The target was NGG1p interacting factor NIF3 from Campylobacterales, possibly a single domain of the full protein. Its binding site combined helical patches, exposed strand residues and loops, offering hydrophobic side chains, backbone hydrogen-bonding groups and several acidic residues. The binder was a 116-residue nanobody.

Target sequence: MPLSAWIKEREKNISKGTSMYQISFYVPKSHTELVKKAMFDAGAGSTNNSNYTNCSWQIEGEGQYMPTQKANPFIGKLGQLEIIPEHKVEMVCASEYIDEAISALKITHPYDEIAYCVIRMEAI

Starting nanobody: EVQLQASGGGLVQAGGSLRLSCAASRSISIDYTLGWYRQAPGKQRELVASINRFGIPIYPDSVKGRFAISRDNAENTVYLQMNSLKPEDTAVYYCNTMKSPPGDFWGQGTQVTVSS

Predicted complex (target, then binder):
């Protein structure tokens, strides 16, 4: 969904008194479509009375991390830079569905600790 | 932290079936997503099935409808049922956990060879 479409959907929902959120998360490419579908089925990716459903944006990229000694004890690899391919996915979600959408993300994501962020969109 | 070893491969005719087993070096935690992977000569290792802690499986399109992953916590084992096998399924098959972030840690695989 292009940014202009997100702005229009936000303005439409603000006029109705509904808060909107942006959800972003990172997921292995093998699970991207499973997680997206579950979140769409939970109400993310659209707004009330929207002409569009299943709306998201994604980009393939590389996640990067370096384990520290506090990460304890992945074998001998402390201090080694790790680079993994993944998708970053973004979608909007109305406040009434946000809890269900985040639950769907957590239930379908392959990791037990999930990199995600939820930002409330302001009325301007 | 959990190491998994794949077994049950072999030679099979196209259209045939095989069932792979994956034994853990210790109890398979229900908190981990488990994955089956394969690597053909000269190709990158690819995921062919996973099953998360809630029992939700995923399959790439290349195997969807032909492969089925399952786990048996009582037997500490993960299975991959492979049906309608094709020559392009020929590869070494591995099982491993999917953790955040993934490890480099691979046990021995099991060879699957599908003859035409």

All structures and binding outcomes here were computed, with no experimental measurements behind them. Numbering runs sequentially along each chain, not by an antibody scheme.

At the start, the nanobody's CDR1 loop met target P110, CDR2 lay against target H31, L34 and I107, and CDR3 reached target Y65, I75, I84 and Y111. Each trial made two changes to the nanobody and was compared with the working design, the best one up to that point.

## Trial 1

The S50→Y + F105→M variant was predicted to bind about as well as the working design, which stayed in place. In CDR2, S50 had hydrogen-bonded to target H31. The larger tyrosine lay against target H31 and L34 and bonded to the T108 backbone, while binder R53 gained a bond to the target K106 backbone. In CDR3, methionine lost the contact F105 had made with target I75. Gains and losses may have cancelled.

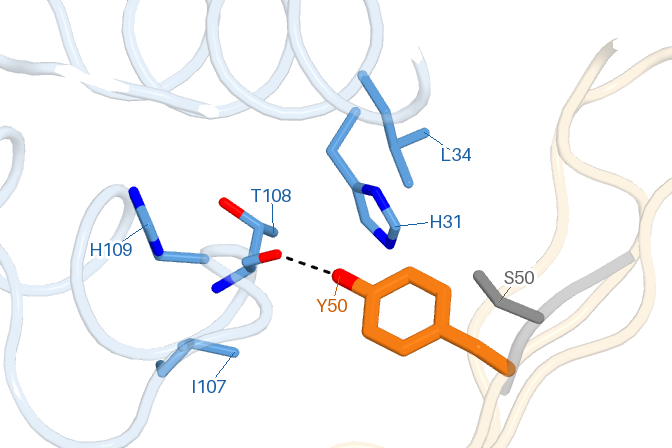
S50→Y beside target H31, L34 and T108, with the old side chain gray, the new one orange and target residues blue. Throughout, dashed lines are the polar contacts of just the one model drawn; the description keeps to bonds found in a majority of the models.

## Trial 2

For T33→Y + S50→R, the prediction was a major setback. T33 in CDR1 had rested on target P110 and hydrogen-bonded to its backbone, while S50 bonded to target H31. The variant could not be placed reliably. Two bulky replacements may have crowded this area, although position 50 had already accommodated tyrosine.

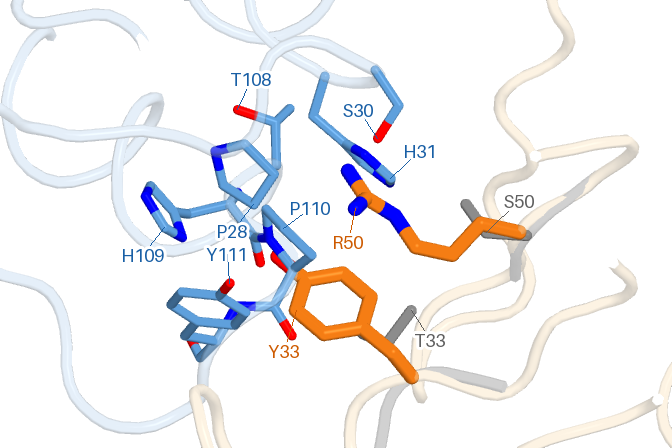
T33→Y + S50→R near target H31 and P110, with the variant overlaid on the earlier pose.

## Trial 3

With R53→W + I58→D, both in CDR2, the predicted strength of binding shrank sharply. R53 had only grazed target K106 and D112, whereas I58 sat against target L34. No dependable binding arrangement emerged. Aspartate beside leucine is a poor chemical match, and tryptophan removed a positive charge near an acid, so either could have contributed.

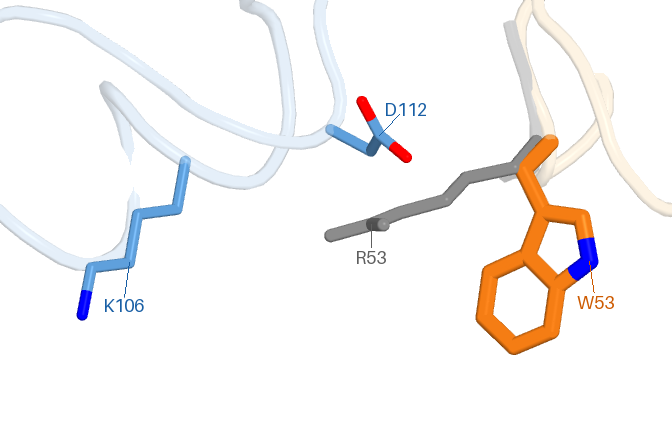
R53→W near target K106 and D112, with the variant overlaid on the earlier pose.

## Trial 4

F54→Q + P101→V was computed to be unfavorable for binding. F54 in CDR2 had covered target I107, and P101 in CDR3 had met target Y65. The variant's position was uncertain. Glutamine offers isoleucine a less hydrophobic partner, and valine lacks the ring with which proline constrains a loop.

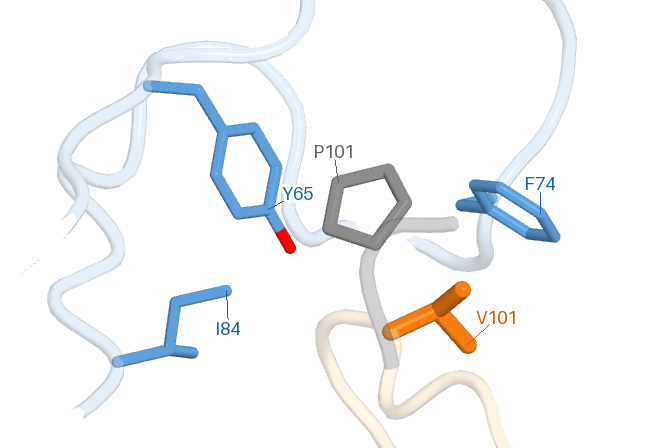
P101→V near target Y65, F74 and I84, with the variant overlaid on the earlier pose.

## Trial 5

The N52→D + D104→N variant was predicted to be a far weaker binder. N52 in CDR2 had hydrogen-bonded to the target I107 backbone, while D104 in CDR3 had no lasting contact. The new contacts could not be established. Asparagine can donate a hydrogen bond to a backbone carbonyl and charged aspartate cannot, making position 52 the likelier cause.

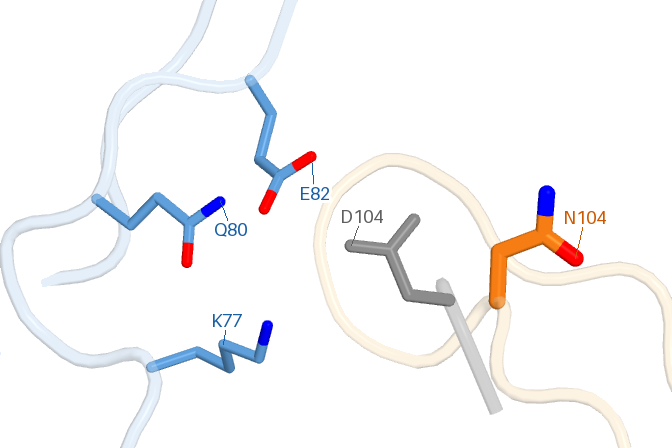
D104→N near target K77, Q80 and E82, with the variant overlaid on the earlier pose.

## Trial 6

T33→S + S100→D amounted to a large predicted setback. T33 had held target P110, and S100 in CDR3 had touched target Y111 and bonded to the E113 backbone. No trustworthy pose was found. Serine kept threonine's hydroxyl but dropped its methyl, while aspartate brought negative charge toward target D112 and E113, where repulsion was plausible.

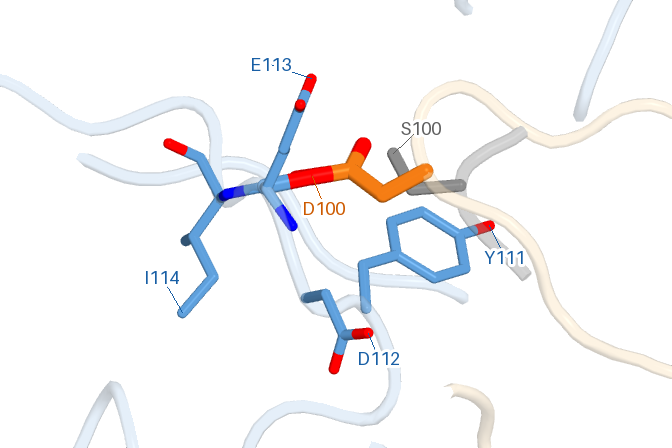
S100→D beside target Y111, D112 and E113.

## Trial 7

For N52→Y + P101→F, modelled binding strength fell steeply. The original residues had bonded to the target I107 backbone and contacted target Y65, respectively. The variant had no well-defined placement. Large aromatic rings probably could not reproduce the short amide's hydrogen bond or the proline's compact turn.

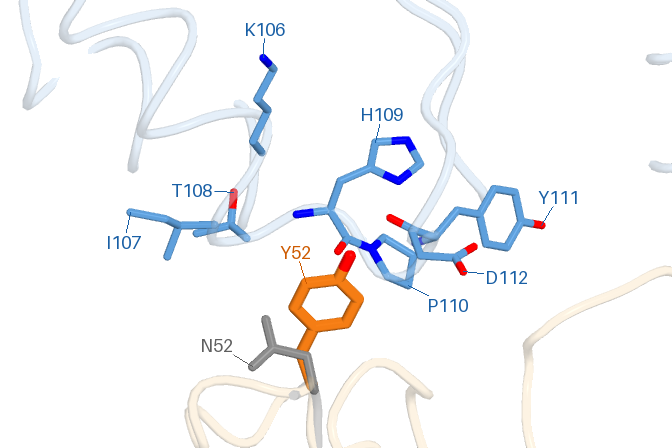
N52→Y near target I107, T108 and H109, with the variant overlaid on the earlier pose.

## Trial 8

I58→L + G103→D was predicted to be favorable for binding, and became the working design. Leucine kept isoleucine's contact with target L34 and also reached target T108, suggesting that its different branching suited this helical patch. In CDR3, G103 had made no persistent contact, whereas aspartate lay against target F74. Both positions gained contact, so neither could take sole credit.

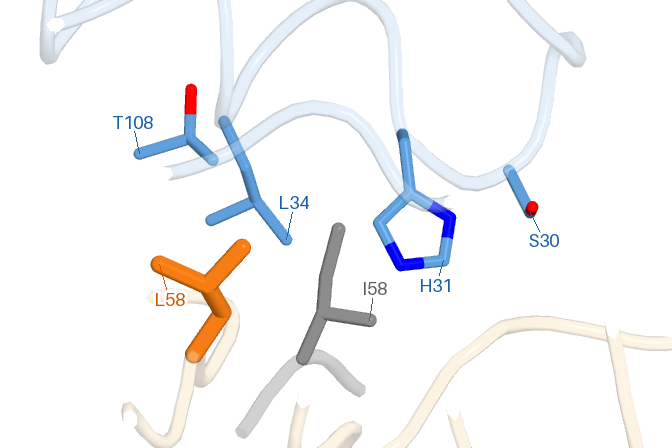
I58→L beside target H31, L34 and T108.

## Trial 9

The N52→D + F105→N variant was expected to bind much more weakly than the new working design. N52 had bonded to the target I107 backbone, and F105 now lay against target F74 and I75. The variant could not be positioned with confidence. This second loss with D52 strengthened the case for an amide there, although F105→N also removed a hydrophobic ring.

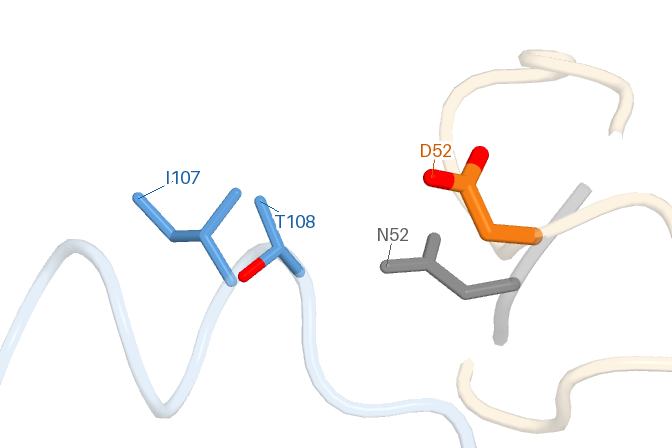
N52→D beside target I107 and T108.

## Trial 10

For S50→Y + I56→T, both in CDR2, the computed result was a setback. The nanobody adopted a different pose. Position 50 left target H31 for A38, I107 and T108, and position 56 left target I107 for D41. Since Y50 had been tolerated in trial 1, losing the hydrophobic I56 was a plausible cause, though the surrounding sequence also differed.

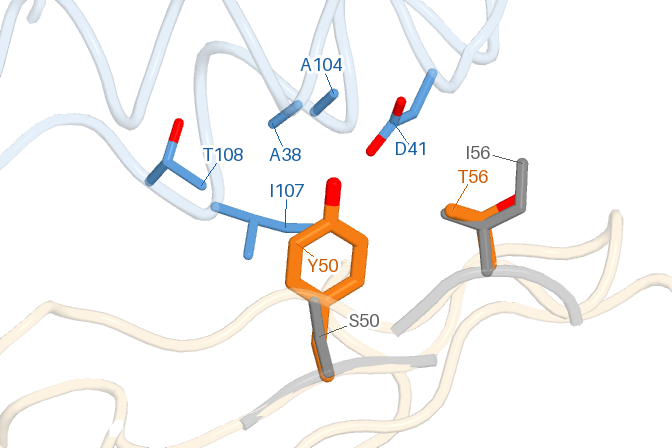
S50→Y + I56→T near target A38, D41, I107 and T108, with the earlier binder overlaid on the new pose.

## Trial 11

With K99→R + D104→E, both in CDR3, the predicted strength of binding grew, and both changes were carried forward. K99 had formed a salt bridge and a backbone hydrogen bond with target D112. Arginine still touched D112 but bonded instead to the backbone of target A71 and N72, a role suited to its broad, donor-rich tip. D104 had skimmed target I75 and Y111, and glutamate made no lasting contact. The contacts pointed toward R99, but it was not tested alone.

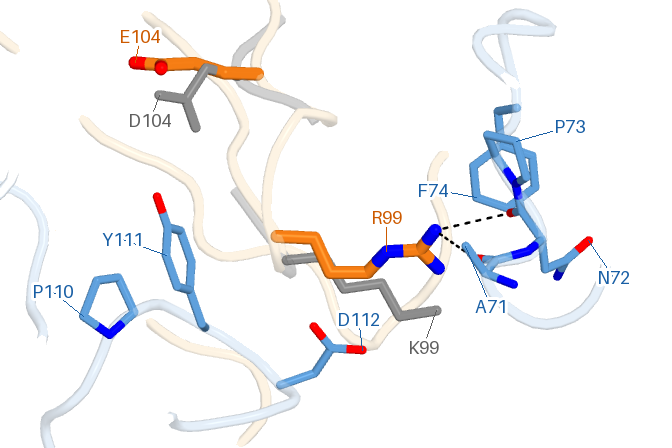
K99→R + D104→E near target A71, N72 and D112.

## Trial 12

Y32→R + P101→D was modelled as strongly unfavorable for binding. Y32 in CDR1 had rested against target F74, and P101 now nestled among target Y65, I84 and Y111. No reliable complex emerged. Both changes put charges against largely hydrophobic surfaces, which would be expected to compensate poorly for the water those charges must shed.

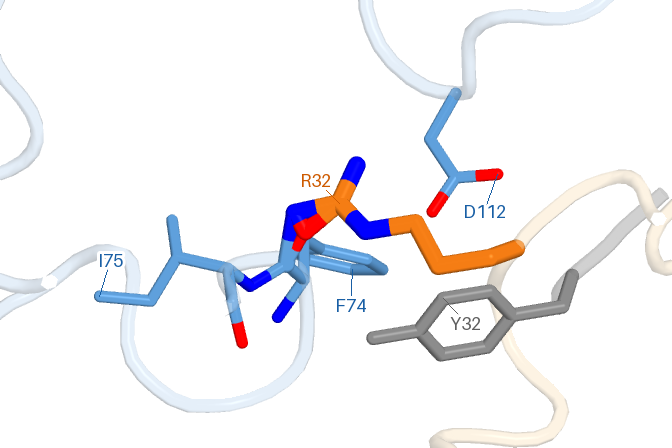
Y32→R near target F74, I75 and D112.

## Trial 13

The L58→V + R99→E variant was a far weaker binder in the prediction, with no clear pose. Valine was shorter than the leucine that had spanned target L34 and T108. Glutamate could not donate arginine's hydrogen bonds to the target A71 and N72 backbone, and it reversed the charge beside target D112. Either change could have hurt.

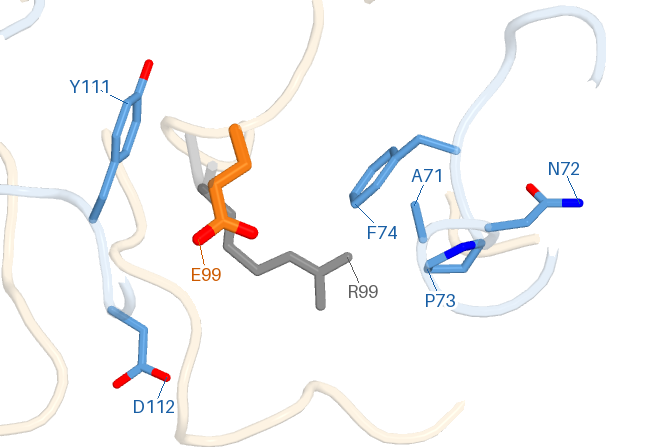
R99→E near target A71, N72 and D112.

## Trial 14

S29→Y + E104→R came out as neutral in the prediction and was not kept. Neither original residue had a steady partner. Y29 in CDR1 reached target P73, and R104 reached target I84. Binder V2, M98 and R99 also gained contacts, but binder Y32 lost target F74, and S100 lost bonds to target D112 and E113. The longer side chains seemed merely to redistribute the interface.

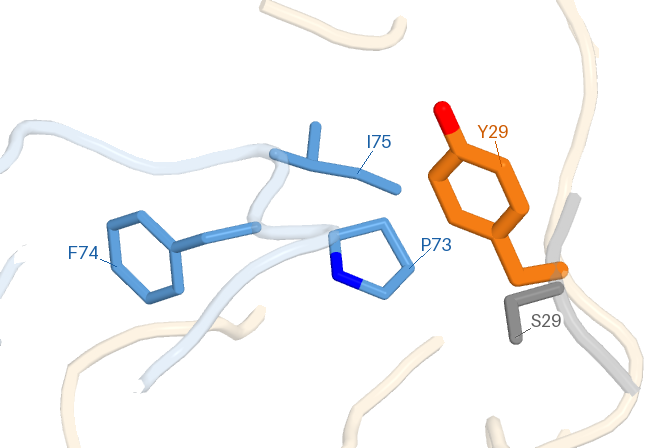
S29→Y beside target P73, F74 and I75.

## Trial 15

For T33→S + P101→L, predicted binding strength declined. Serine preserved threonine's contact and hydrogen bond with target P110. Leucine kept target Y65 but exchanged I84 and Y111 for A71. Binder F54 also lost target I107, and S100 lost its bond to the target E113 backbone. Every variant replacing P101 had fared worse, suggesting that its shape mattered beyond hydrophobicity.

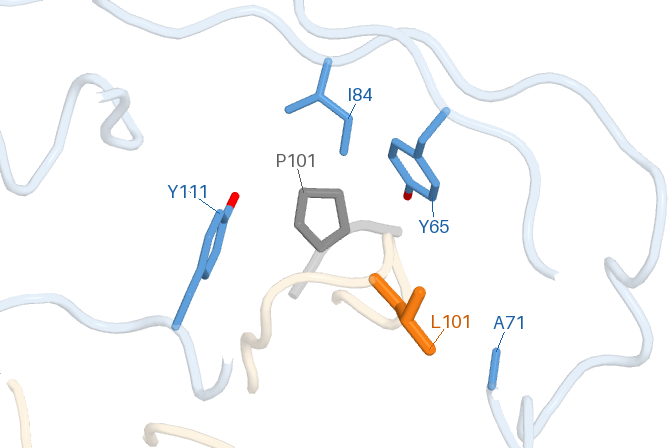
P101→L among target Y65, A71, I84 and Y111.

## Trial 16

R53→N + P102→D was predicted to be unfavorable for binding. R53 had been bonding to the target Y111 backbone and touching D112, and the shorter asparagine did neither. In CDR3, P102 had met target Y65, P67 and E82, while aspartate retained only Y65, adding a backbone hydrogen bond. Binder M98 and R99 gained contacts, but Y32, F54 and S100 lost some, consistent with a disturbed fit.

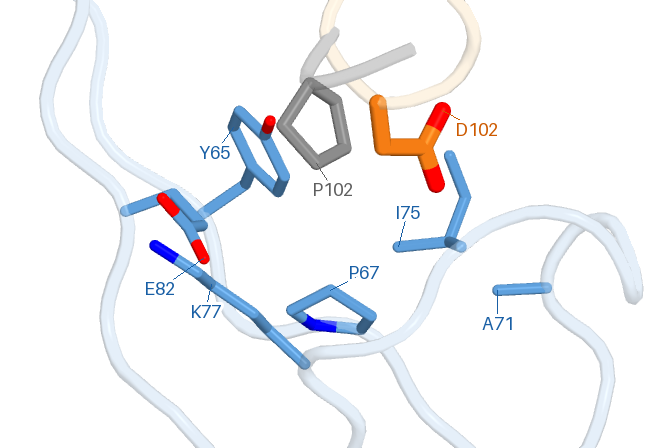
P102→D near target Y65, P67 and E82.

## Trial 17

The S29→T + S50→D variant was no different from the working design in predicted binding, and was set aside. Position 29 still lacked a steady partner, and aspartate preserved serine's hydrogen bond to target H31. Binder R26 gained target F74, while framework Y37 and L47 lost contacts with target S30, and R53 lost its bond to target Y111. Keeping the H31 bond may have made the added charge tolerable.

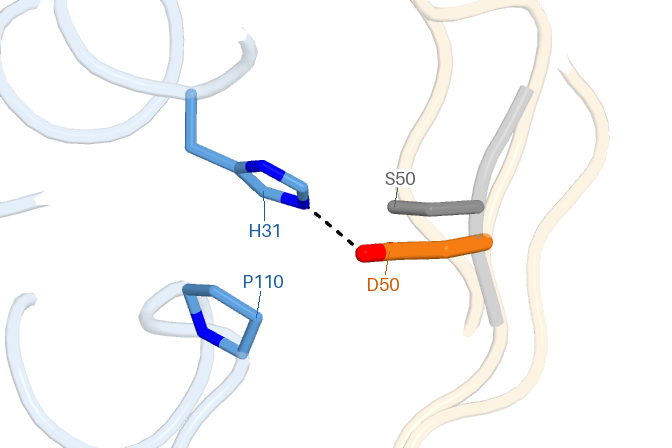
S50→D beside target H31 and P110.

## Trial 18

For D31→E + R53→S, the modelled outcome was a setback. Binder D31 in CDR1 already sat near the like-charged target D112, and the longer glutamate came into contact with it. Serine lost arginine's interactions with target Y111 and D112. Although binder M98 gained target Y111, both changes probably worsened the charge balance around D112.

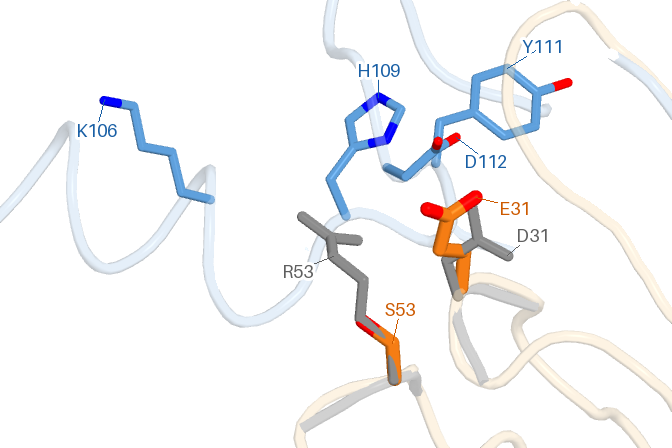
D31→E + R53→S near target K106, Y111 and D112.

## Trial 19

With S50→G + R53→Y, the expected strength of binding dropped greatly. Glycine, lacking a side chain, lost target H31. Tyrosine touched target D112 but supplied neither arginine's charge nor its bond to the Y111 backbone. Binder Y37 and L47 lost contacts with target S30, and I56 lost target I107, suggesting that the loosening spread beyond the changed positions.

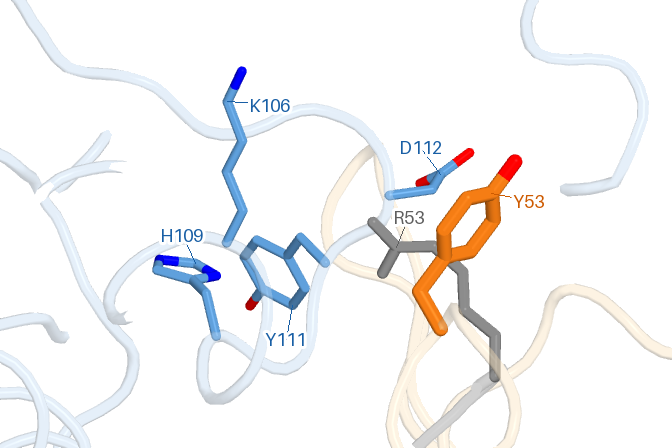
R53→Y near target K106, Y111 and D112.

## What the predictions favored

The best design came from trial 11 and carried I58→L + K99→R + G103→D + D104→E. It was predicted to bind far better than the starting nanobody, with moderate confidence in the modelled interface.

Final nanobody: EVQLQASGGGLVQAGGSLRLSCAASRSISIDYTLGWYRQAPGKQRELVASINRFGIPLYPDSVKGRFAISRDNAENTVYLQMNSLKPEDTAVYYCNTMRSPPDEFWGQGTQVTVSS

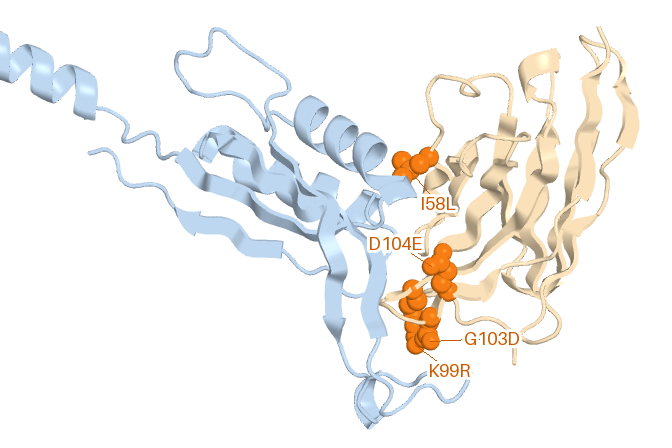
The final complex, with the target pale blue, the binder pale orange and side chains differing from the start shown as orange spheres.

Because changes came in pairs, preferences at single positions remained inferences. The predictions favored hydrophobic cover from binder L58 over target L34 and T108, F54 and I56 over target I107, and Y32 over target F74. They also favored prolines at binder 101 and 102, around target Y65.

Hydrogen bonds to the target backbone were the other main support: binder T33 to P110, N52 to I107, R53 to Y111, R99 to A71 and N72, and S100 to E113. These called for short polar side chains at 33, 52 and 100, and arginines at 53 and 99, beside acidic target D112. Binder position 50 tolerated serine, aspartate or tyrosine when contact with target H31 survived, and positions 29 and 104 appeared permissive.

The predictions argued against adding negative charge near target D112 and E113, replacing binder N52, R53 or the CDR3 prolines, and putting charged or polar groups in place of the hydrophobic cover on target L34, F74 and I107.